# Shaping a minibinder against a sigma-70 factor

The starting design is a 66-residue helical minibinder, modelled against a DNA-directed RNA polymerase sigma-70 factor from Verrucomicrobiota.

Target: MSDSDRTTAFLELLTAHDRSLSLYVHSLVPRDAAAEDILQQTKMLLWKHFDDFQLGTNFLAWARKTAFHQILTHRRHKKREHLPLDEVSLEALGAAVSELAGDVSAKQEALRFCVAKLPKEHKQLVQLRYYEDLEIEQVADRVKRTVGAVYRALSRVRMTLLECVERREMAEGAA

Starting binder: MKKELIEELFLYLLDVLKPVRKAVRKAIKNSKNADKMSEEKKEEIVSAVKESFYNIMRAFIKEEER

Predicted starting complex, target first:
């Protein structure tokens, strides 16, 4: 494989998994300014050793293993640990949260579809709160309802949207 | 304009962050330190991971809308 082809292959793999890897690192190193440095160092190590990576195997698993070693090294040198978990539990947590990053684009498209289906009054609340960026108190004033009524209505809208989005994801076969 | 409508609703739907909370609580339960942690400490851990998850997801959602 030429240097150009190998660089392209690496960038495609890294881009495809960037969200999951970012979630892995930042979730295991919370409230710590070093998290971004650890992520960038991990990416550099992945590139440095990419010639050893077997194409067609699980890139994300390899990337998370590399990140995990960097995270453990960082934990050995810090005075305060926000996640006092043993290594087995820490690794399992990282894998679980990085996989939740899944098909965010599909969820976003499903959400837009579900908002379009809302009744007129609910769509208006969504428009005022989220599109026009009004605070709940301002929304309540605009629609001439109490703040409590608007809170409850928006809570119902959010649940309706969640159910709608979940139904679409199940219909598309994604789990 | 439409980005803030979809972004905030998506983040609120992901703030059914029950999957993240469940993952964190499971990791704590299975940890050797579980019996030594107060509920307050366990909730602090949940909050820290949820905050990080939220911030990263929000950044990626913003990039996709551009």
């Amino acid at each position: 494989m030429s240097d150009s082809d190998r660089t392209t292959a690496f960038l495609e793999l890294l881009t495809a998994h960037d969200r999951s890897l970012s979630l892995y690192v930042h979730s295991l190193v919370p409230r710590d300014a070093a998290a971004e440095d650890i992520l960038q160092q991990t990416k550099m190590l992945l590139w440095k050793h990419f010639d050893d990576f077997q194409l067609g195997t699980n890139f994300l698993a390899w990337a998370r293993k590399t990140a995990f070693h960097q995270i453990l090294t960082h934990r050995r040198h810090k005075k305060r640990e926000h996640l006092p978990l043993d290594e087995v539990s820490l690794e399992a947590l990282g894998a679980a949260v990085s996989e939740l990053a899944g098909d965010v684009s599909a969820k976003q498209e499903a959400l837009r579809f579900c908002v379009a289906k809302l009744p007129k009054e609910h769509k208006q609340l969504v428009q005022l709160r989220y599109y026009e960026d009004l605070e709940i108190e301002q929304v309540a004033d605009r629609v001439k309802r109490t703040v409590g009524a608007v809170y409850r209505a928006l809570s119902r809208v959010r649940m309706t949207l969640l159910e709608c989005v979940e139904r679409r994801e199940m219909a598309e076969g994604a789990a | 304009m439409k980005k803030e409508l979809i972004e905030e609703l998506f983040l609120y739907l992901l703030d059914v962050l029950k999957p993240v909370r469940k993952a964190v609580r499971k990791a704590i339960k299975n940890s050797k330190n579980a019996d030594k942690m107060s509920e307050e400490k366990k909730e602090e851990i949940v909050s820290a991971v949820k905050e990080s998850f939220y911030n990263i997801m929000r950044a990626f959602i913003k990039e996709e809308e551009r």

Binder helix 1 lies against target L111 and Y130, helix 2 meets target L93 and L100, and helix 3 runs from target P84 past R31 and L23 to R19. All structures and effects on binding described here come from computation, not experiment.

## Helix 3 and the connecting loops

What does F53V/I56N do to the starting design?

Prediction: It is tolerated, scoring about level. Binder V53 gives up target L23 and L100 but keeps V97 and reaches S27. Binder N56 adds a hydrogen bond to target S22, which may offset the lost nonpolar contact. The start remains the current lead.

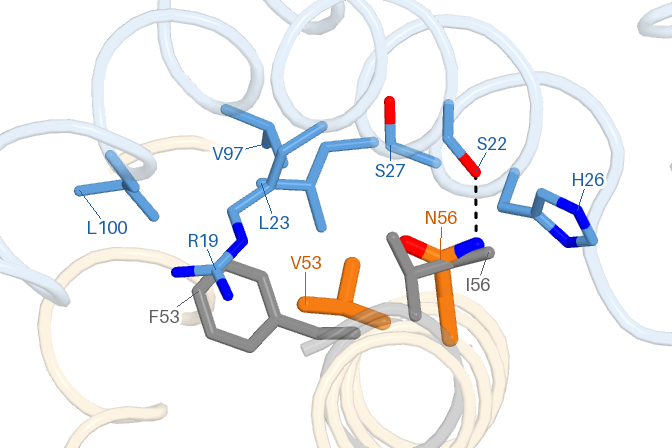
F53V/I56N near target S22, L23 and V97, with old side chains gray, new ones orange and target residues blue. Here and below, any dashes link polar atoms that lie close in one sampled model; the text goes by what most predictions agree on, which may be fewer bonds.

How does N30Y/N33M compare?

Prediction: It scores far below the current lead. Binder Y30 only grazes the target, while M33 loses the hydrogen bond from asparagine to the target P84 backbone. Methionine's side chain cannot replace that bond, a possible cause.

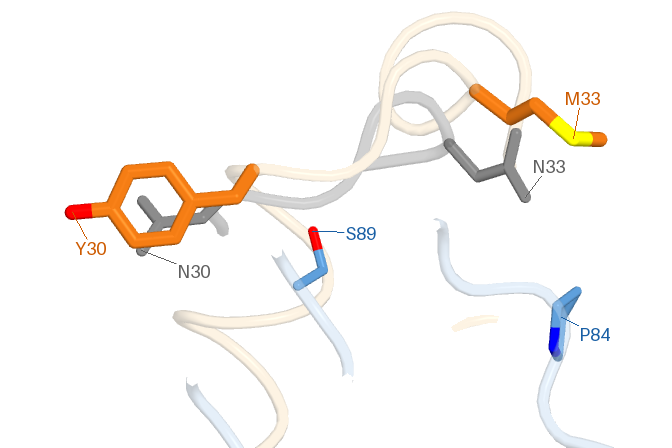
N30Y/N33M beside target P84 and S89.

What follows from Y12P/L13F/I45V/E64D?

Prediction: The modelled interface improves, and this mutant becomes the current lead. The pose shifts. Binder P12 trades target R158 for L162, V165 and a backbone hydrogen bond to K107. The larger binder F13 lies against target K107, Q108 and L111, while V45 loosens contact with L83 and P84. Binder D64 keeps the salt bridge to target R19 and adds one to R112. The gain belongs to the set.

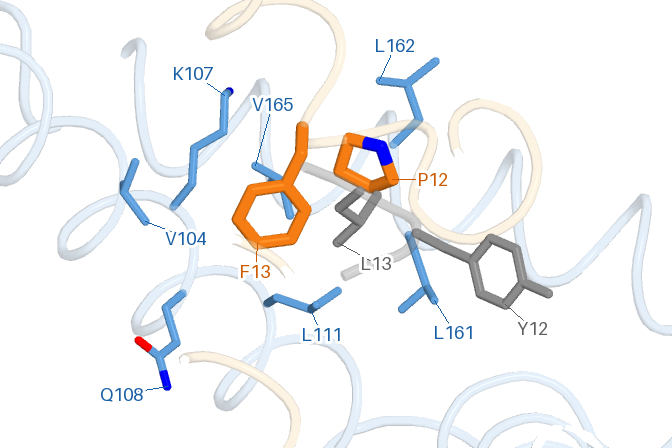
Y12P and L13F among target K107, L111, L162 and V165.

## Helix 2 and the start of helix 3

What is the effect of I28M/K41N?

Prediction: It is severely damaging, leaving no reliable pose. In the current lead, binder I28 brushes target L85 and K41 rests on P84. Asparagine may be too short to preserve the latter contact.

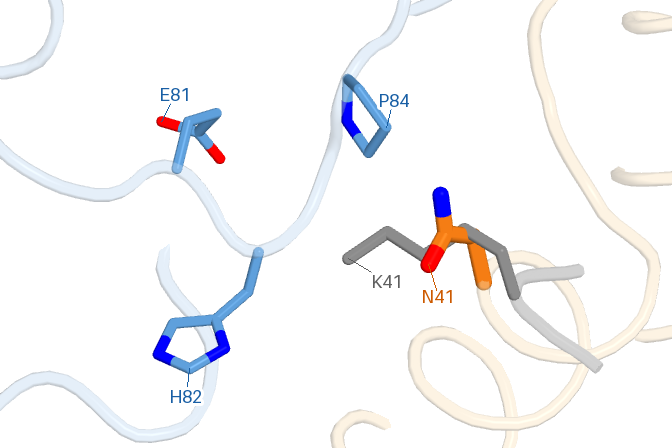
K41N, overlaid on the earlier pose, near target H82 and P84.

Where does P12Y/V20Q/A23L/S31K rank?

Prediction: Far below the current lead, with its placement uncertain. The mutant removes the proline beside target L162 and the serine hydrogen-bonded to the target D86 backbone. It also enlarges binder residues 20 and 23, near target V97 and A96. Any of these could contribute.

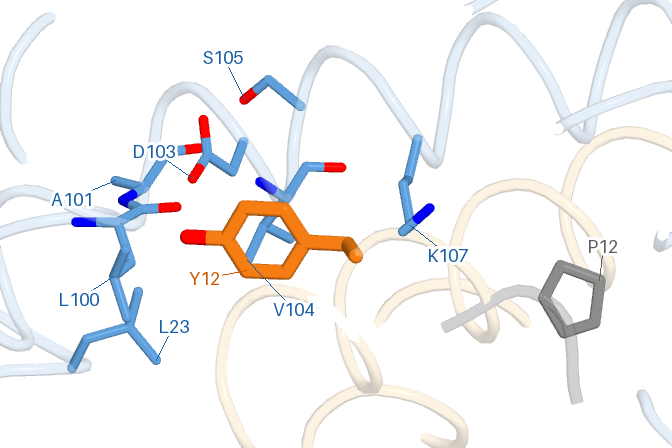
P12Y, overlaid on the earlier pose, with target V104 and K107.

What happens with I28M/V49L?

Prediction: The modelled interface deteriorates sharply. The binder adopts a different pose: its residue 49 leaves target S27 and L83 for L93, A96, V97 and L100, and its M28 meets target A92. Both mutants containing I28M fare badly, but neither isolates it.

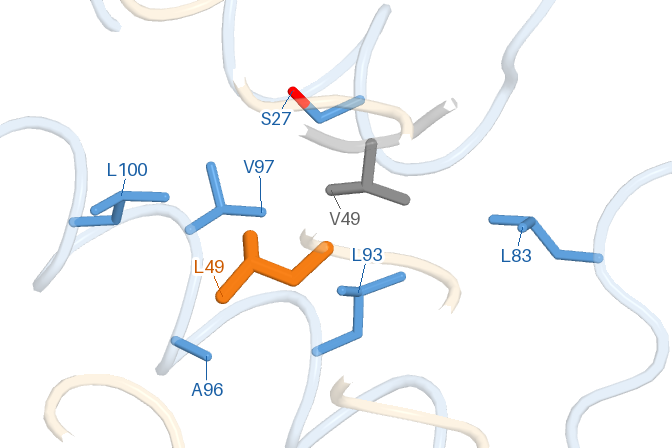
V49L with target S27, L83, L93 and V97.

How does A27I/S31T fare?

Prediction: It is far inferior by the score, and no dependable pose emerges. In the current lead, binder A27 and S31 make backbone hydrogen bonds to target S89, and S31 also bonds to the D86 backbone. Branched side chains may crowd this close approach.

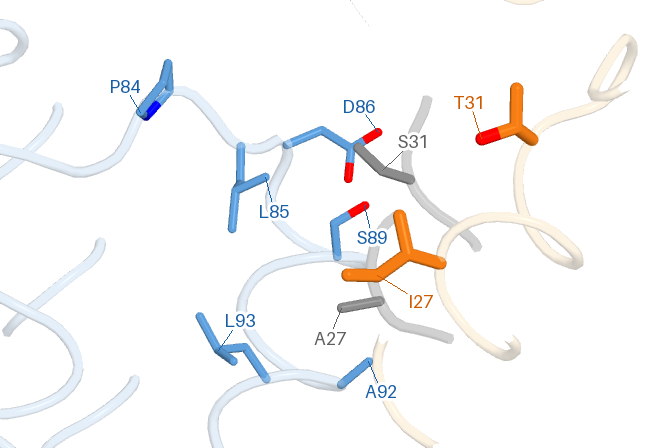
A27I/S31T near target L85, D86 and S89.

What does A48E/F53M change?

Prediction: It scores well below the current lead, a large drop. Binder E48 gains a salt bridge to target R31 and a hydrogen bond to H82, but binder S47 loses its bond to R31. Binder M53 keeps only target L23, shedding V97, L100 and V104. The new polar bonds apparently cannot offset these losses.

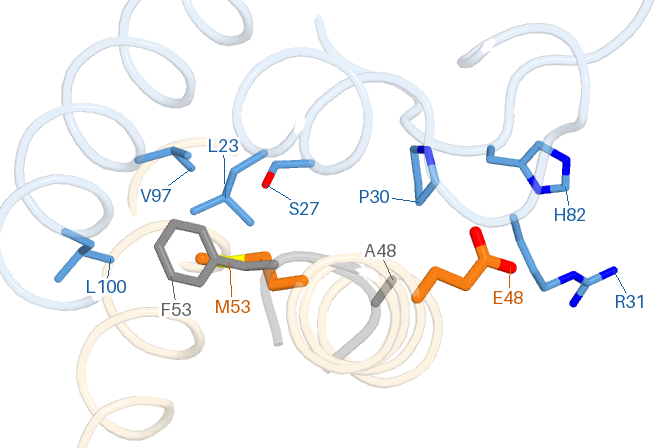
A48E/F53M with target L23, R31, H82 and V97.

What about L11M/A23V?

Prediction: The mutant is inferior by the score. Binder V23 settles against target A96 and L100, which alanine at most grazed, but M11 loses leucine's contact with target L162. The salt bridge from binder K62 to target D133 also disappears, so the losses may outweigh the local gain.

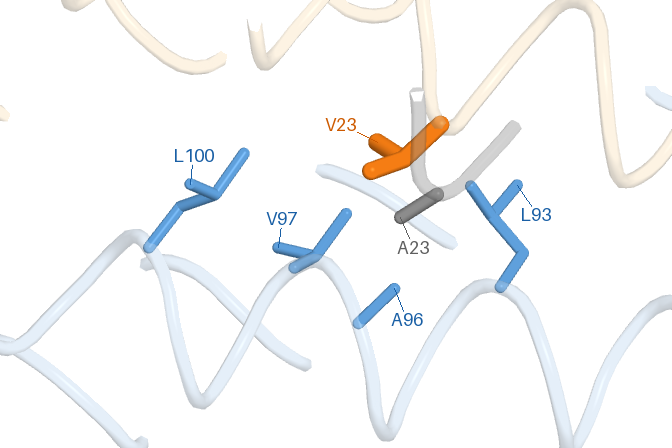
A23V facing target A96 and L100.

## The binder's tail and the patch around target R31

How does the design respond to V16I/E65L?

Prediction: The pair is advantageous and is carried forward as the current lead. Binder residue 16 moves from target K107 to D103 and V104. Binder residue 65 exchanges a salt bridge with target R112 for contact with V126 and Y130. Leucine plausibly suits this nonpolar patch, though its share of the gain is unknown.

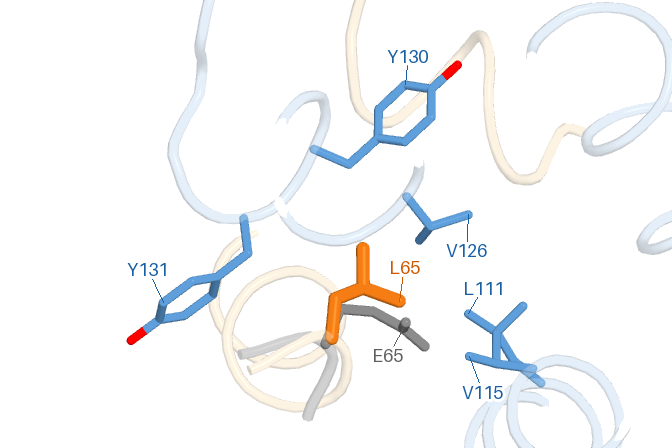
E65L near target V126 and Y130, with the old binder overlaid on the new pose.

What comes of S52G/R66K?

Prediction: It is tolerated, with little change, and the current lead stays. Binder G52 only skims target P30, where serine rested. Binder K66 still touches target Y131 but loses arginine's hydrogen bond. Neither lost interaction appears essential.

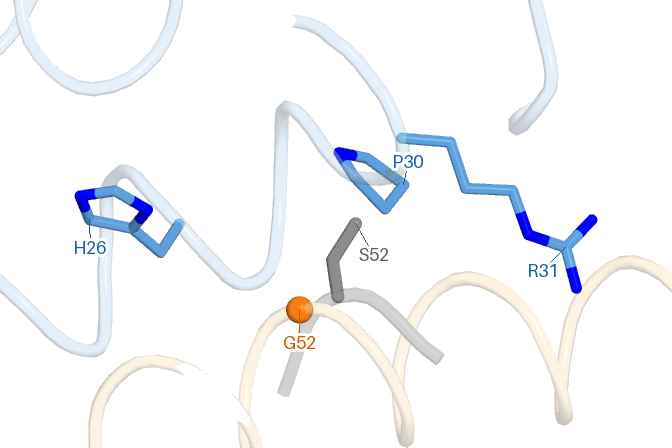
S52G beside target H26, P30 and R31.

How does L5A/A27M/E44D/A48Y score?

Prediction: Far below the current lead, without a trustworthy pose. The mutant trims binder L5, which touched target Y130, and shortens E44, at the fringe of target R31. It also enlarges the binder alanines near target S89 and against P30 and R31. Crowding is possible but unconfirmed.

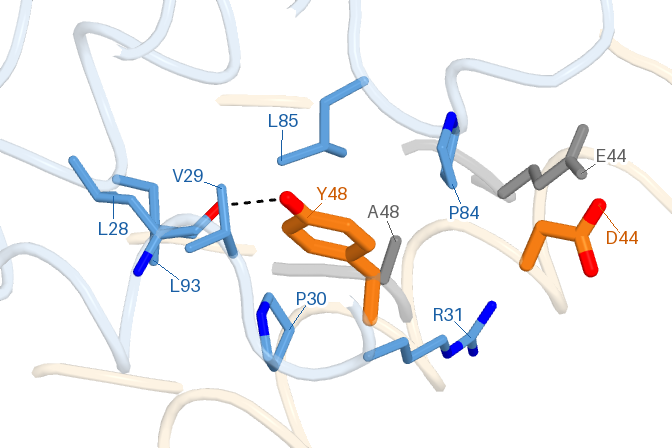
E44D and A48Y near target P30 and R31.

What is the result of V24W/A48K?

Prediction: It is strongly damaging, and the binder's position is unresolved. Bulky tryptophan replaces a valine that grazed target L93, and lysine brings positive charge beside target R31. Glutamate, tyrosine and lysine at binder position 48 all accompany large drops, suggesting limited room, although each comes with other substitutions.

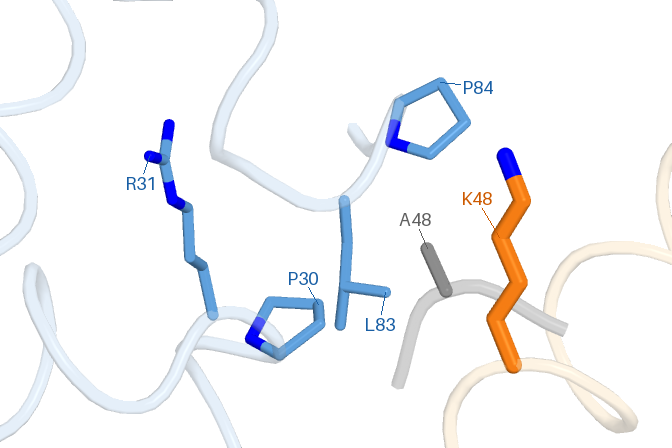
A48K with target P30, R31 and P84.

## The two ends of the binder

Where does F60Q/R66K stand?

Prediction: It scores above the current lead and replaces it. Binder F60 lay against target R19, S22 and L23. Binder Q60 instead hydrogen-bonds to target Q108 and the R19 backbone, chemistry that seems to suit these polar neighbours. Binder K66 again touches target Y131 without a hydrogen bond. Neither substitution is tested alone.

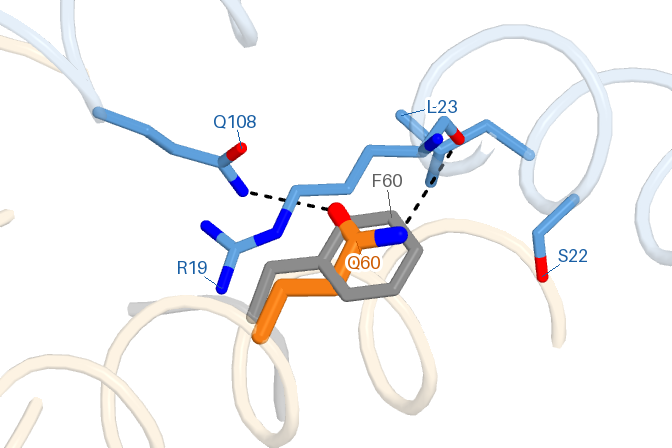
F60Q among target R19, S22, L23 and Q108.

What does L5N/E51N/F53I/E63Y do?

Prediction: The modelled interface deteriorates. Binder N5 keeps target R129 but loses D133, and neutral N51 forfeits the salt bridge to target R31. Binder I53 retains target L23 and reaches S27 but loses V97, L100, A101 and V104. Binder Y63, like the glutamate, hardly reaches target R19. The lost charge pairing and nonpolar contact are plausible causes.

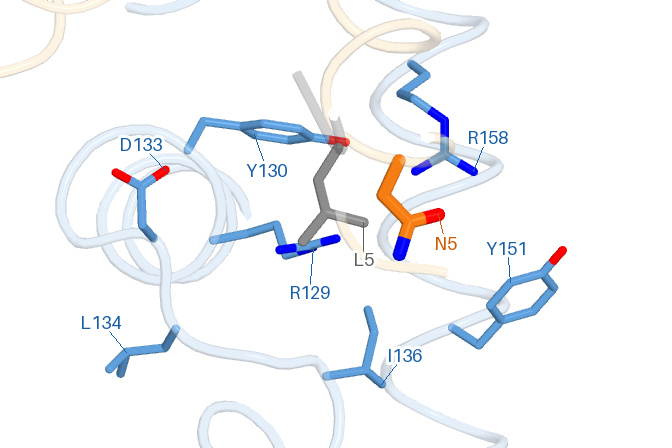
L5N near target R129, Y130 and D133.

## What this target wants

The best design carries Y12P/L13F/V16I/I45V/F60Q/E64D/E65L/R66K. It scores far above the start, and its interface is predicted with confidence.

Final binder: MKKELIEELFLPFLDILKPVRKAVRKAIKNSKNADKMSEEKKEEVVSAVKESFYNIMRAQIKEDLK

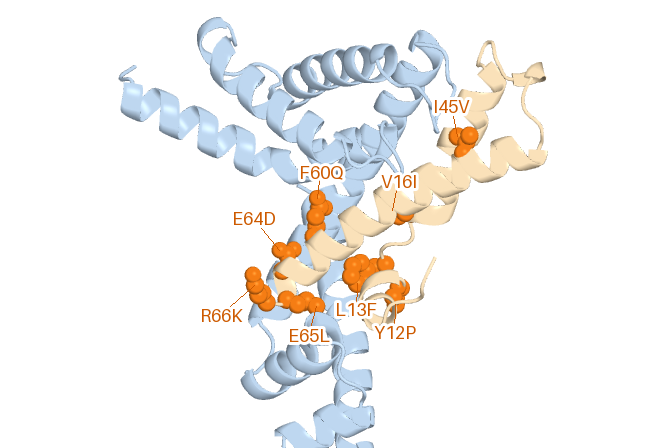
The final complex, with the target pale blue, the binder pale orange and the changed side chains as orange spheres.

The predictions favor nonpolar side chains at binder P12 and F13, against target L111, L162 and V165, and at binder L65, against target V115, V126 and Y130. Binder F53 spans target L23, V97, L100 and V104, although valine is tolerated there together with I56N.

Around these patches, they favor acids facing target arginines: binder E8 with R129 and R158, binder E51 with R31, and binder D64 with R19. Hydrogen bonds come from binder Q60 to target R19 and Q108, and from binder S31 and N33 to target D86 and the P84 backbone.

They disfavor mutants that enlarge binder A27, S31 or A48, or that contain I28M. Because every mutant combines substitutions, these single-position preferences remain inferences.